The starting design is a 91-residue minibinder that rests its first two helices against a response regulator from a Chloroflexota bacterium.

Target sequence, possibly a single domain: MTTLLYVEDHPPARLLMQAIIAELTDCELITAESGAAARALLTQHTPDLYIIDLDLPDTDGLALAAALTQTHAAPVILVSAYAEAIQTDQFTHSDYVYLAKPLDPDDVAAAVRRALARH

Starting binder: EVLSKSSILRLLRVLKRFAEGYAKFTNTPDSDAIKIFLEIMFEFLDKLFPDDNSYVEKFRELFESNDDFDDDPISALEKIIDIMIEKVEAD

Predicted complex (target, then binder):
């Protein structure tokens, strides 16, 4: 069973990701509304992949990715409202995959499959 | 962008599952959550139907005028998505 952890503070955005993952993949999705909730979930779950919104209310999404992967190593997909605002240097210094909002369901599913295949 | 029939149906099924989940999530929707939900819905519909589409345009006009769909706007969205799926399948 492949488990994804999606960290996103807006309930409609969490529900959209649930619909995408359920319809287009065979993965199970668990969600967290904040960085603190995501950390708490790692005491009970070992996700195979993290999907993290960069704009979280309680933490920097990049800082959260580092903290979660230190607890349990897994690939990371980052989600941003403005992908072109993310510097190319961030891609050069990180193995993270970036997705831009608004989320395209096919792009999400492809990114999930690619990240899992390389892990 | 012009999508194939099968791609449109797949994305409409995602959209329907999204709307069904939101309807179960909120029995007393707060206005900010409804706005975010509608933004996501219209971004999807604009991608699926990049040309003017009478169903999408009528639906957009209704929400922008603050009209209420039978006092349950999320349930109305589910019904409209079903109509869109049926129309695409018939074509």
């Amino acid at each position: 069973m492949t488990t994804l952890l999606y960290v996103e503070d807006h309930p409609p955005a969490r529900l959209l990701m649930q619909a995408i993952i359920a319809e287009l993949t065979d993965c199970e999705l668990i969600t967290a509304e904040s960085g603190a909730a995501a950390r708490a979930l790692l005491t009970q779950h070992t996700p195979d992949l993290y999907i993290i919104d960069l704009d979280l209310p309680d933490t920097d999404g990049l800082a959260l990715a580092a903290a979660l992967t230190q607890t349990h190593a897994a690939p990371v997909i980052l989600v941003s409202a403005y992908a072109e605002a993310i510097q190319t240097d961030q891609f050069t210094h990180s193995d993270y995959v970036y997705l831009a909002k608004p989320l395209d369901p096919d792009d999400v599913a492809a990114a999930v499959r690619r990240a899992l295949a390389r892990h | 962008e012009v999508l194939s029939k099968s791609s449109i149906l797949r994305l409409l099924r995602v959209l329907k599952r999204f709307a069904e989940g939101y309807a179960k999530f909120t029995n007393t929707p707060d206005s900010d959550a409804i706005k975010i939900f509608l933004e996501i819905m219209f971004e999807f519909l604009d991608k699926l139907f990049p040309d003017d589409n009478s169903y999408v345009e009528k639906f957009r006009e209704l929400f922008e005028s603050n009209d209420d769909f039978d006092d349950d706007p999320i349930s109305a969205l589910e019904k409209i998505i079903d109509i869109m799926i049926e129309k695409v399948e018939a074509d």

The binder's Val14, Phe18, Tyr22 and Phe25 line helix 1 and cover the target helix running from Pro11 to Leu24. Helix 2 adds Ile36, Ile40 and Phe44, which between them span the target's His10, Pro12, Leu16 and Pro105. Binder residues Arg10, Arg17 and Lys47 form salt bridges with the target's Asp106, Glu23 and Asp104, respectively. All structures and binding effects here, however plausible, are computed rather than measured.

Round 1 gives the binder Arg10Gln, Phe18His, Phe25Leu and Ala33Val, and it is predicted to be much looser than the start. No reliable pose emerges. Glutamine lacks the charge that paired with the target's Asp106, while histidine puts a polar ring where Phe18 covered the target's Pro12, Leu15 and Leu16. Either could be costly.

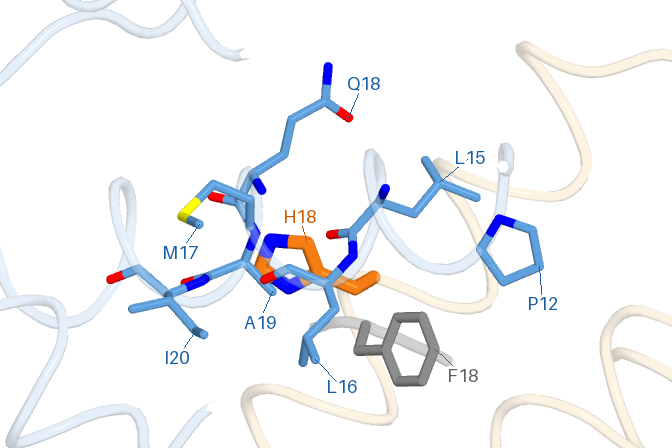
Phe18His overlaid on the earlier pose near target Pro12, Leu15 and Leu16, with the old side chain gray, the new one orange and target residues blue. Here and below, any dashes link polar atoms that lie close in one sampled model; only those that persist from model to model count as bonds in the text.

Once Arg10His, Val14Ile, Phe25His and Phe37Tyr are made in round 2, the predicted interaction is badly undermined. The binder's placement becomes uncertain. Mostly neutral histidine is a poor substitute in a salt bridge, and even isoleucine's extra carbon might crowd the spot where Val14 meets the target's Ala19, Ile20, Glu23 and Leu24.

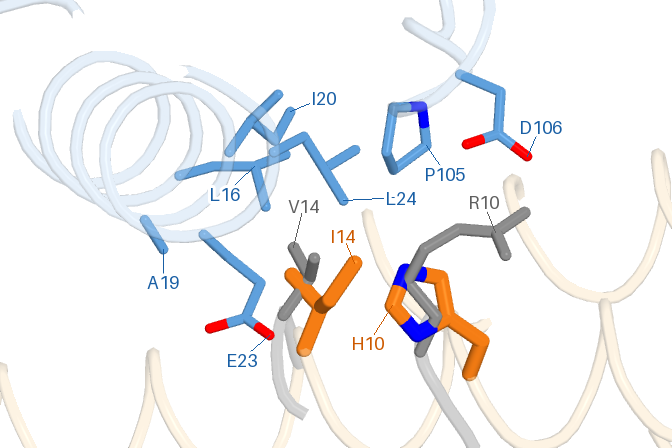
Val14Ile and Arg10His with target Ile20, Leu24 and Asp106.

Round 3, with Leu11Phe, Arg17Ala, Phe44Tyr and Lys47Asp, seems to hurt predicted binding severely. Without a trustworthy pose, I can only reason from the old contacts: two bridging charges disappear, and position 47 now offers an acid to the target's equally negative Asp104.

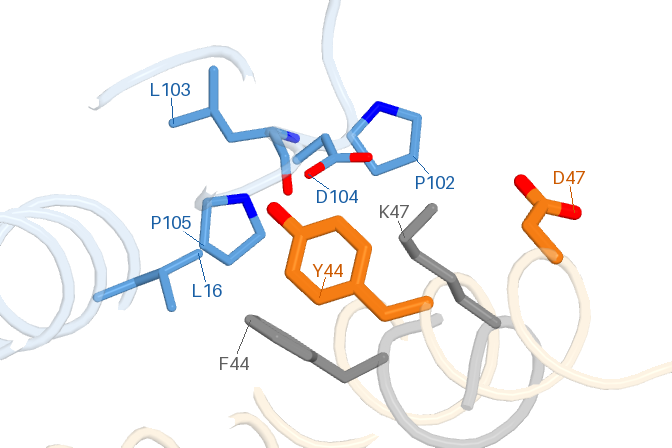
Phe44Tyr and Lys47Asp overlaid on the earlier pose near target Leu16, Asp104 and Pro105.

Round 4 combines Val14Phe, Tyr22Trp and Ile40Leu, giving a binder expected to be far looser, with no dependable pose. All three remain largely hydrophobic, so I suspect shape. A phenyl ring needs much more room than the valine nestled against the target's Ala19 and Ile20.

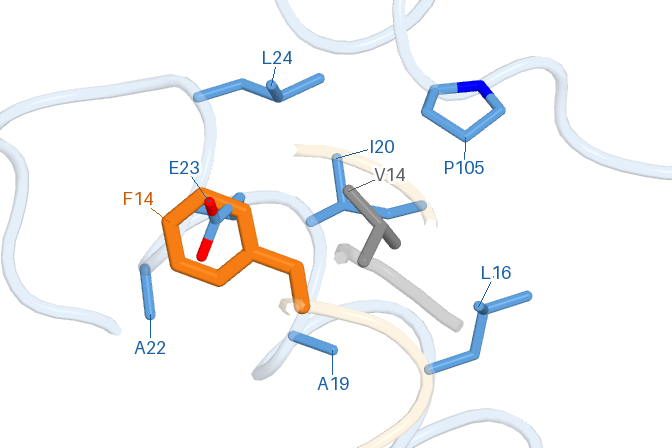
Val14Phe overlaid on the earlier pose near target Ala19, Ile20 and Leu24.

With Pro29Ser, Ala33Leu and Glu43Asn in round 5, the predicted interaction is greatly strengthened, and this becomes the best design so far. The contacts don't explain why. Binder position 29 is in a loop, Ala33 only grazed the target's Pro12, and Glu43 lay against its Pro102; none of the replacements touches the target consistently. Removing an acid near an acidic target patch might help, but that is a guess.

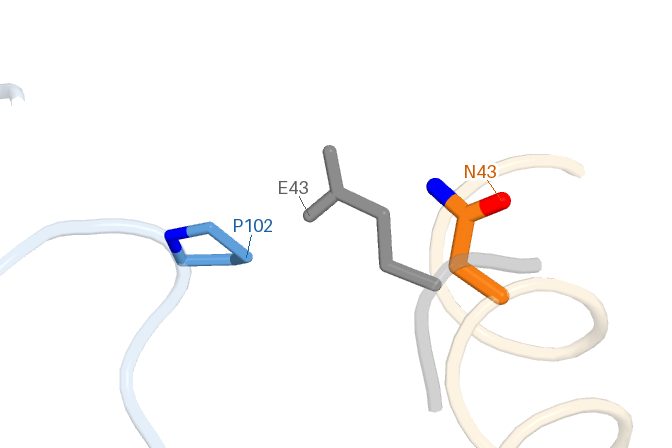
Glu43Asn with target Pro102.

Round 6 adds Tyr22Phe, Ser29Asp, Ile36Gly and Ser54Pro to that design and looks neutral for predicted binding, so none is kept. The binder's Phe22 retains the target's Leu15 but lets go of Pro12, which Gly36 hardly reaches. Meanwhile, binder residues Leu33 and Ile40 settle against that proline, perhaps compensating. Positions 29 and 54 stay clear of the target.

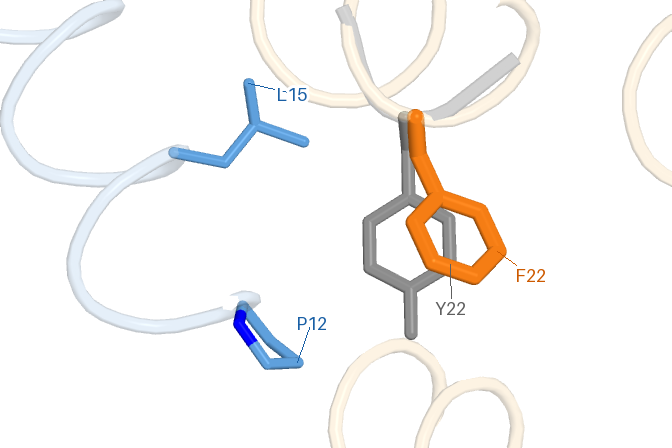
Tyr22Phe with target Pro12 and Leu15.

In round 7, Arg17Ile, Phe18His, Phe44Tyr and Lys47Glu leave the binder likely far looser than the best design so far, with no credible predicted pose. Both phenylalanines lay on the target's Leu16, and their replacements bring polar atoms to that greasy surface. The charge facing the target's Asp104 is also reversed.

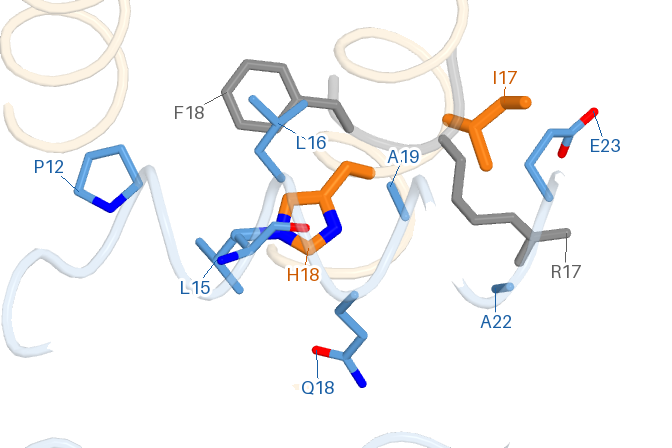
Phe18His and Arg17Ile with target Leu15, Leu16 and Glu23.

After Arg13Trp, Phe25Trp and Phe44Met in round 8, the modelled interaction is much weaker and the pose unresolved. The binder's Arg13 only brushed the target's Glu23, so the ring changes look more suspect. Tryptophan may fit poorly on the target's Pro11 and Leu15, and flexible methionine lacks the flat face that covered its Leu16 and Pro105.

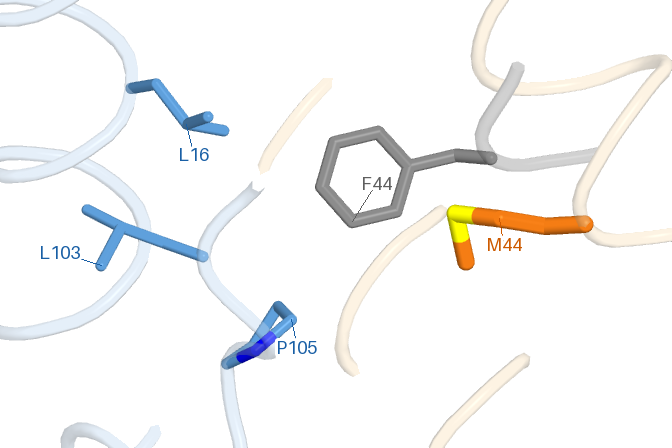
Phe44Met overlaid on the earlier pose near target Leu16 and Pro105.

Round 9 tries Arg13Phe, Val14Leu and Phe18Leu, which appear to damage predicted binding heavily. No convincing pose remains. Leucine is bigger than valine yet smaller than phenylalanine, so it could overfill the site by the target's Ile20 while leaving its Leu15 and Leu16 less covered.

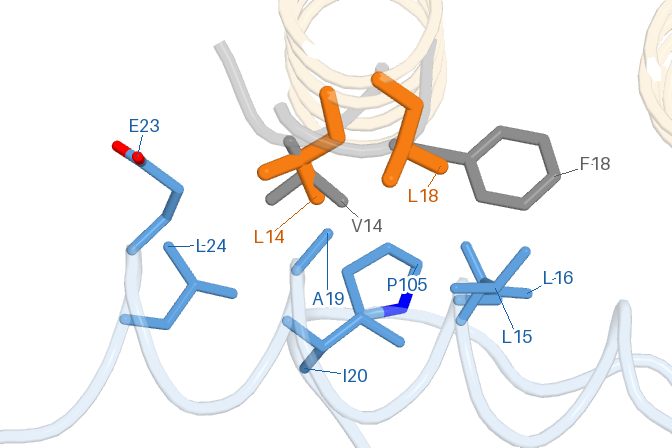
Val14Leu and Phe18Leu with target Leu15, Leu16 and Ile20.

Ser7Leu, Arg13His and Phe44Ser make up round 10, and the binder is predicted to be much looser. Its Leu7 finds no lasting contact, and His13 skims the target's Glu23 as arginine did. Ser44 hydrogen-bonds to the target's Asp104 but gives up the packing on Leu16 and Pro105. An exposed hydrogen bond competes with water, so it probably cannot repay the loss of a buried ring, even with extra packing elsewhere.

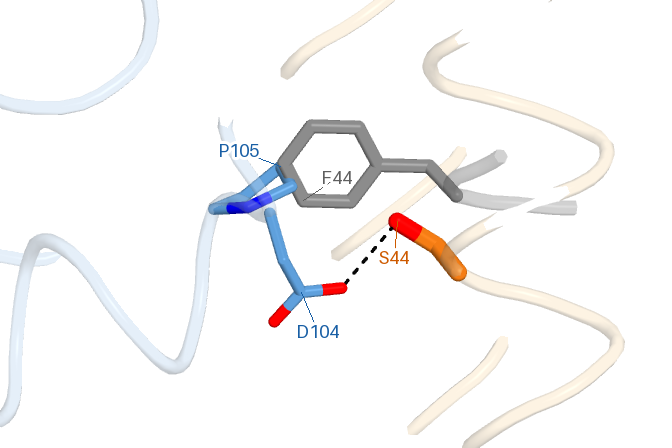
Phe44Ser with target Asp104 and Pro105, the old binder overlaid on the new pose.

Once round 11 introduces Arg10His, Arg13Glu, Val14Trp and Ile36Arg, the computed interaction is sharply weakened. The binder adopts a different pose: positions 10 and 13 disengage, Trp14 lands on the target's Pro12, and Arg36 reaches its Pro105 and Asp106. Tryptophan plausibly cannot fit the valine's site, so the new salt bridge at position 36 comes with losing the original arrangement.

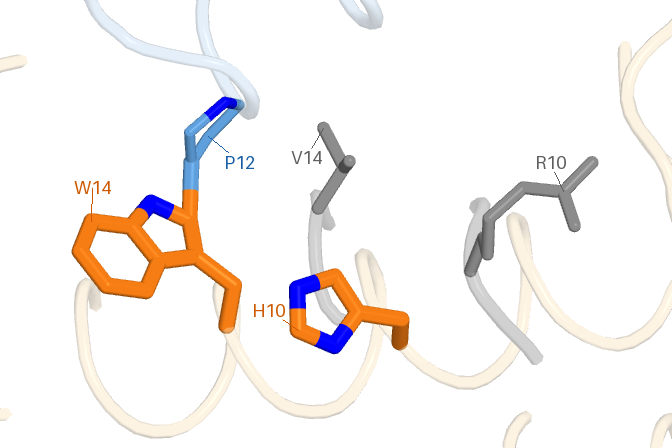
Val14Trp and Arg10His with target Pro12, the old binder overlaid on the new pose.

Round 12 brings Arg13Lys, Phe25Pro, Ile40Val and Lys47Phe, and predicted binding suffers greatly. The pose is too uncertain to read. Proline removes the ring that covered the target's Pro11 and Leu15 and may distort helix 1. Valine shortens an already marginal reach to the target's Pro12, and phenylalanine cannot pair with its Asp104.

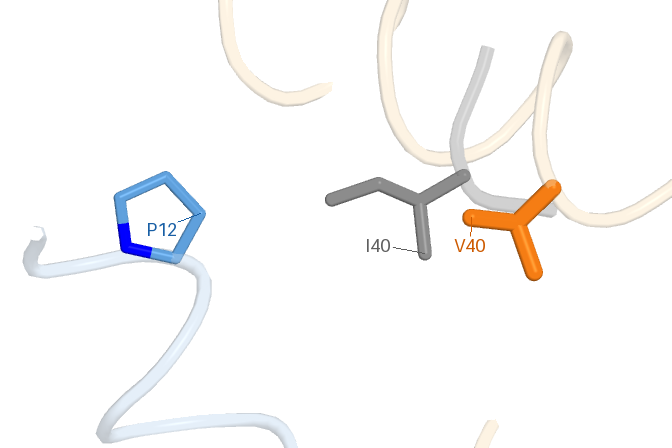
Ile40Val overlaid on the earlier pose near target Pro12.

With Arg13Met, Phe18Met, Phe25Asn and Lys47Ala, the round 13 binder is expected to be far looser and has no well-defined pose. Both rings that shielded the target's Leu15 go at once, one replaced by a small polar amide. That could well matter more than the lost lysine, though the effects cannot be separated.

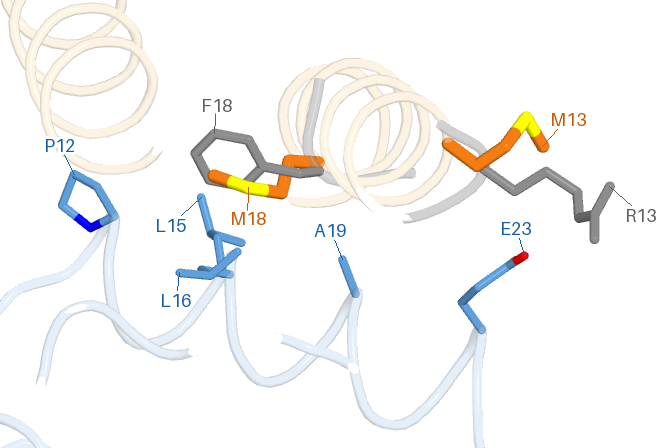
Phe18Met and Arg13Met with target Leu15, Leu16 and Glu23.

When Leu11Phe, Phe25Tyr and Lys47Phe go in for round 14, the predicted interaction is strongly undermined. The binder's Phe11 still meets the target's Pro105, but Tyr25 keeps only Leu15 and loses Pro11. Phe47 leans on the target's Asp104 in place of a salt bridge, and a nonpolar ring is presumably a poor partner for a carboxylate. At the target's Pro12, binder Leu33 gains contact as Tyr22 loses it.

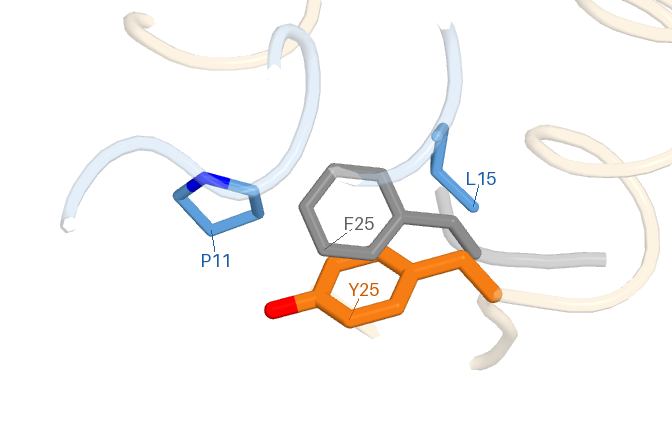
Phe25Tyr with target Pro11 and Leu15.

Round 15, with Ser7Pro, Arg10Lys and Tyr22Trp, seems to hurt predicted binding. The contacts offer little explanation: the binder's Lys10 preserves those with the target's Leu24 and Asp106, Trp22 keeps Pro12 and Leu15, and nearby packing even increases. Pro7 makes no stable contact but might unsettle helix 1.

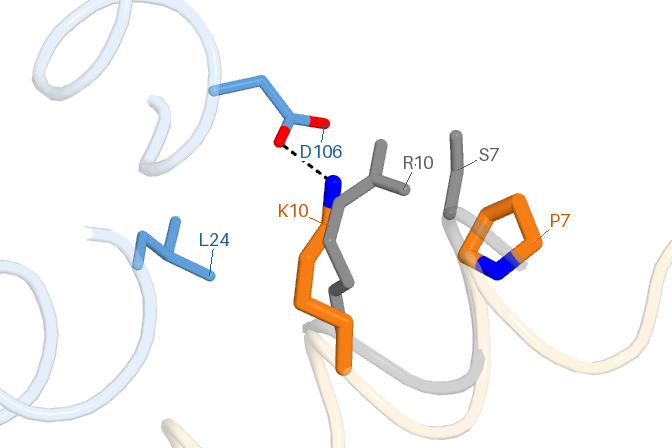
Arg10Lys and Ser7Pro with target Leu24 and Asp106.

Round 16 makes Ser7Arg, Leu11Ile, Arg17Leu and Glu61Ser, and the binder is predicted to be tighter than the best design so far, which it replaces. Where serine made no steady contact, Arg7 bridges to both the target's Asp104 and Asp106. Leu17 surrenders the salt bridge to the target's Glu23 and the contact with Ala22, but still packs against Ala19 and Glu23. Binder Ile11 only grazes the target's Pro105, and Ser61 is off the interface.

The binder's Phe18 and Leu33 also pick up the target's Pro12 as Tyr22 releases it. The double salt bridge is an appealing explanation, although no variant isolates it.

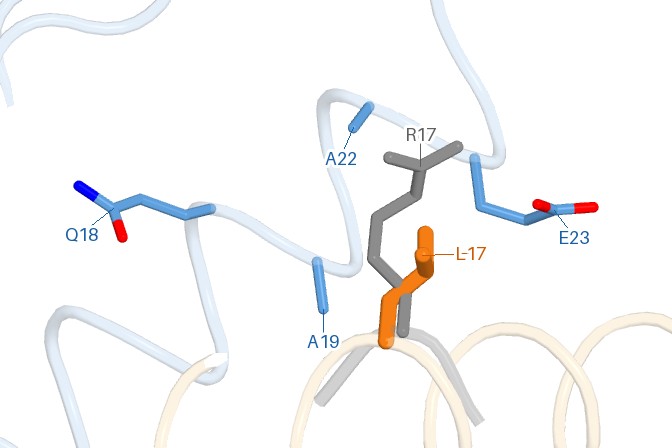
Arg17Leu with target Ala19, Ala22 and Glu23.

Once Leu48His, Glu64Lys and Leu77Ile are added to this design in round 17, the modelled interaction is weakened. Leu48 had no regular target contact, whereas His48 hydrogen-bonds to the backbone of the target's Leu103 and touches Asp104 and Pro105. The other two stay away from the target. Added contacts don't account for the drop; perhaps the leucines support the binder's own fold.

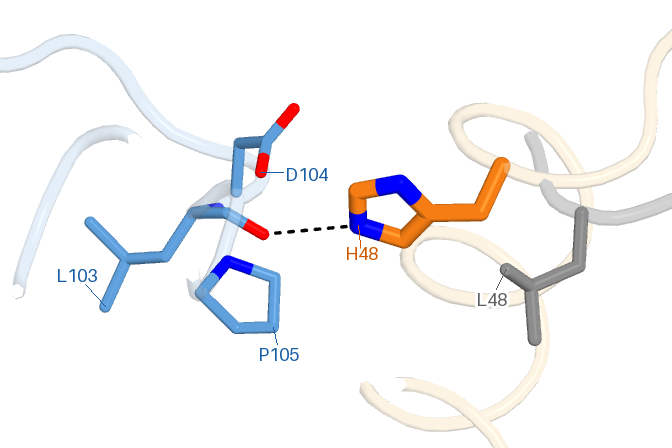
Leu48His with target Leu103, Asp104 and Pro105, the old binder overlaid on the new pose.

Round 18 pairs Leu48His with Asp67Val and Asp70Ala, and predicted binding falls a long way. Here the binder's His48 touches only the target's Asp104, and Leu33 slips off the target's Pro12. Neither aspartate engaged the target before or after replacement, so any effect of theirs is probably indirect, through the binder loop they sit in.

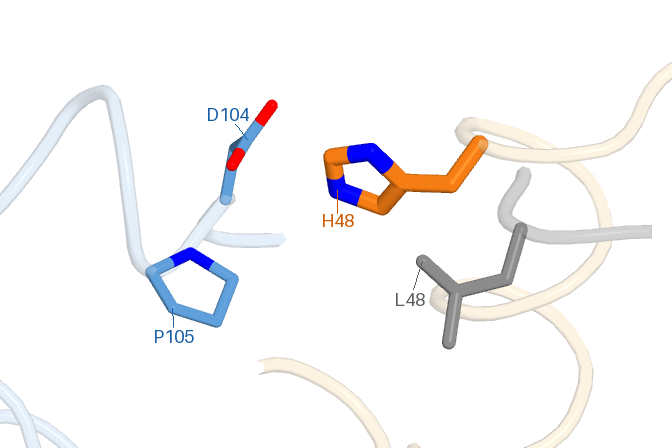
Leu48His with target Asp104 and Pro105, the old binder overlaid on the new pose.

Gly21Leu, Thr26Ala and Leu48His in round 19 give a binder expected to be looser than the best design so far. Gly21 scarcely reached the target's Leu15, while Leu21 covers Leu15, Gln18 and Ala19. Binder His48 again bonds to the target's Leu103 backbone, Ala26 stays uninvolved, and Arg13 loses the target's Glu23. Histidine 48 is common to three weaker predictions, making it a suspect, though it never appears alone.

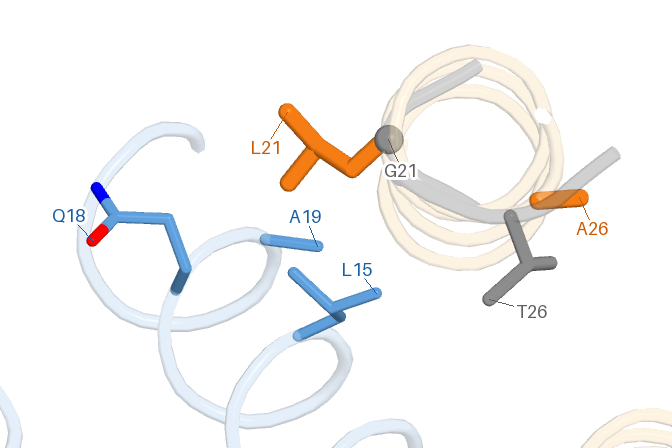
Gly21Leu and Thr26Ala with target Leu15, Gln18 and Ala19.

The best design overall comes from round 16, carrying Ser7Arg, Leu11Ile, Arg17Leu, Pro29Ser, Ala33Leu, Glu43Asn and Glu61Ser. It has a confidently modelled interface and is predicted to bind far better than the start.

Final binder: EVLSKSRILRILRVLKLFAEGYAKFTNTSDSDLIKIFLEIMFNFLDKLFPDDNSYVEKFRSLFESNDDFDDDPISALEKIIDIMIEKVEAD

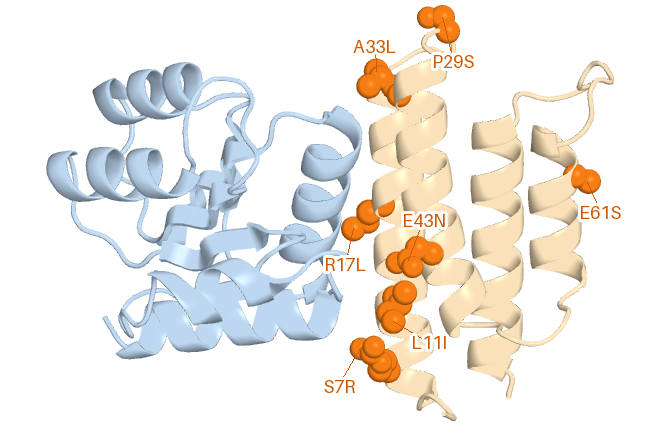
The whole final complex, with the target pale blue, the binder pale orange and side chains that differ from the start as orange spheres.

For this target, the predictions favor a closely fitted hydrophobic face with positive charge at its edge. On the binder, that means a small valine at 14 against the target's Ala19 and Ile20, and phenylalanines at 18, 25 and 44 over its Pro11, Pro12, Leu15, Leu16 and Pro105. Binder Tyr22 adds cover on Leu15, while aliphatic Leu33, Ile36 and Ile40 surround Pro12, with some apparent latitude at 22 and 36. Arginines at binder positions 7 and 10 suit the target's Asp104 and Asp106, whereas leucine can serve at 17 without a salt bridge.

Since the mutations came in groups, the cautions are inferences. The predictions argue against enlarging binder position 14, replacing the three phenylalanines, putting acidic or aromatic residues at 47, or swapping Leu48 for histidine just to gain contacts.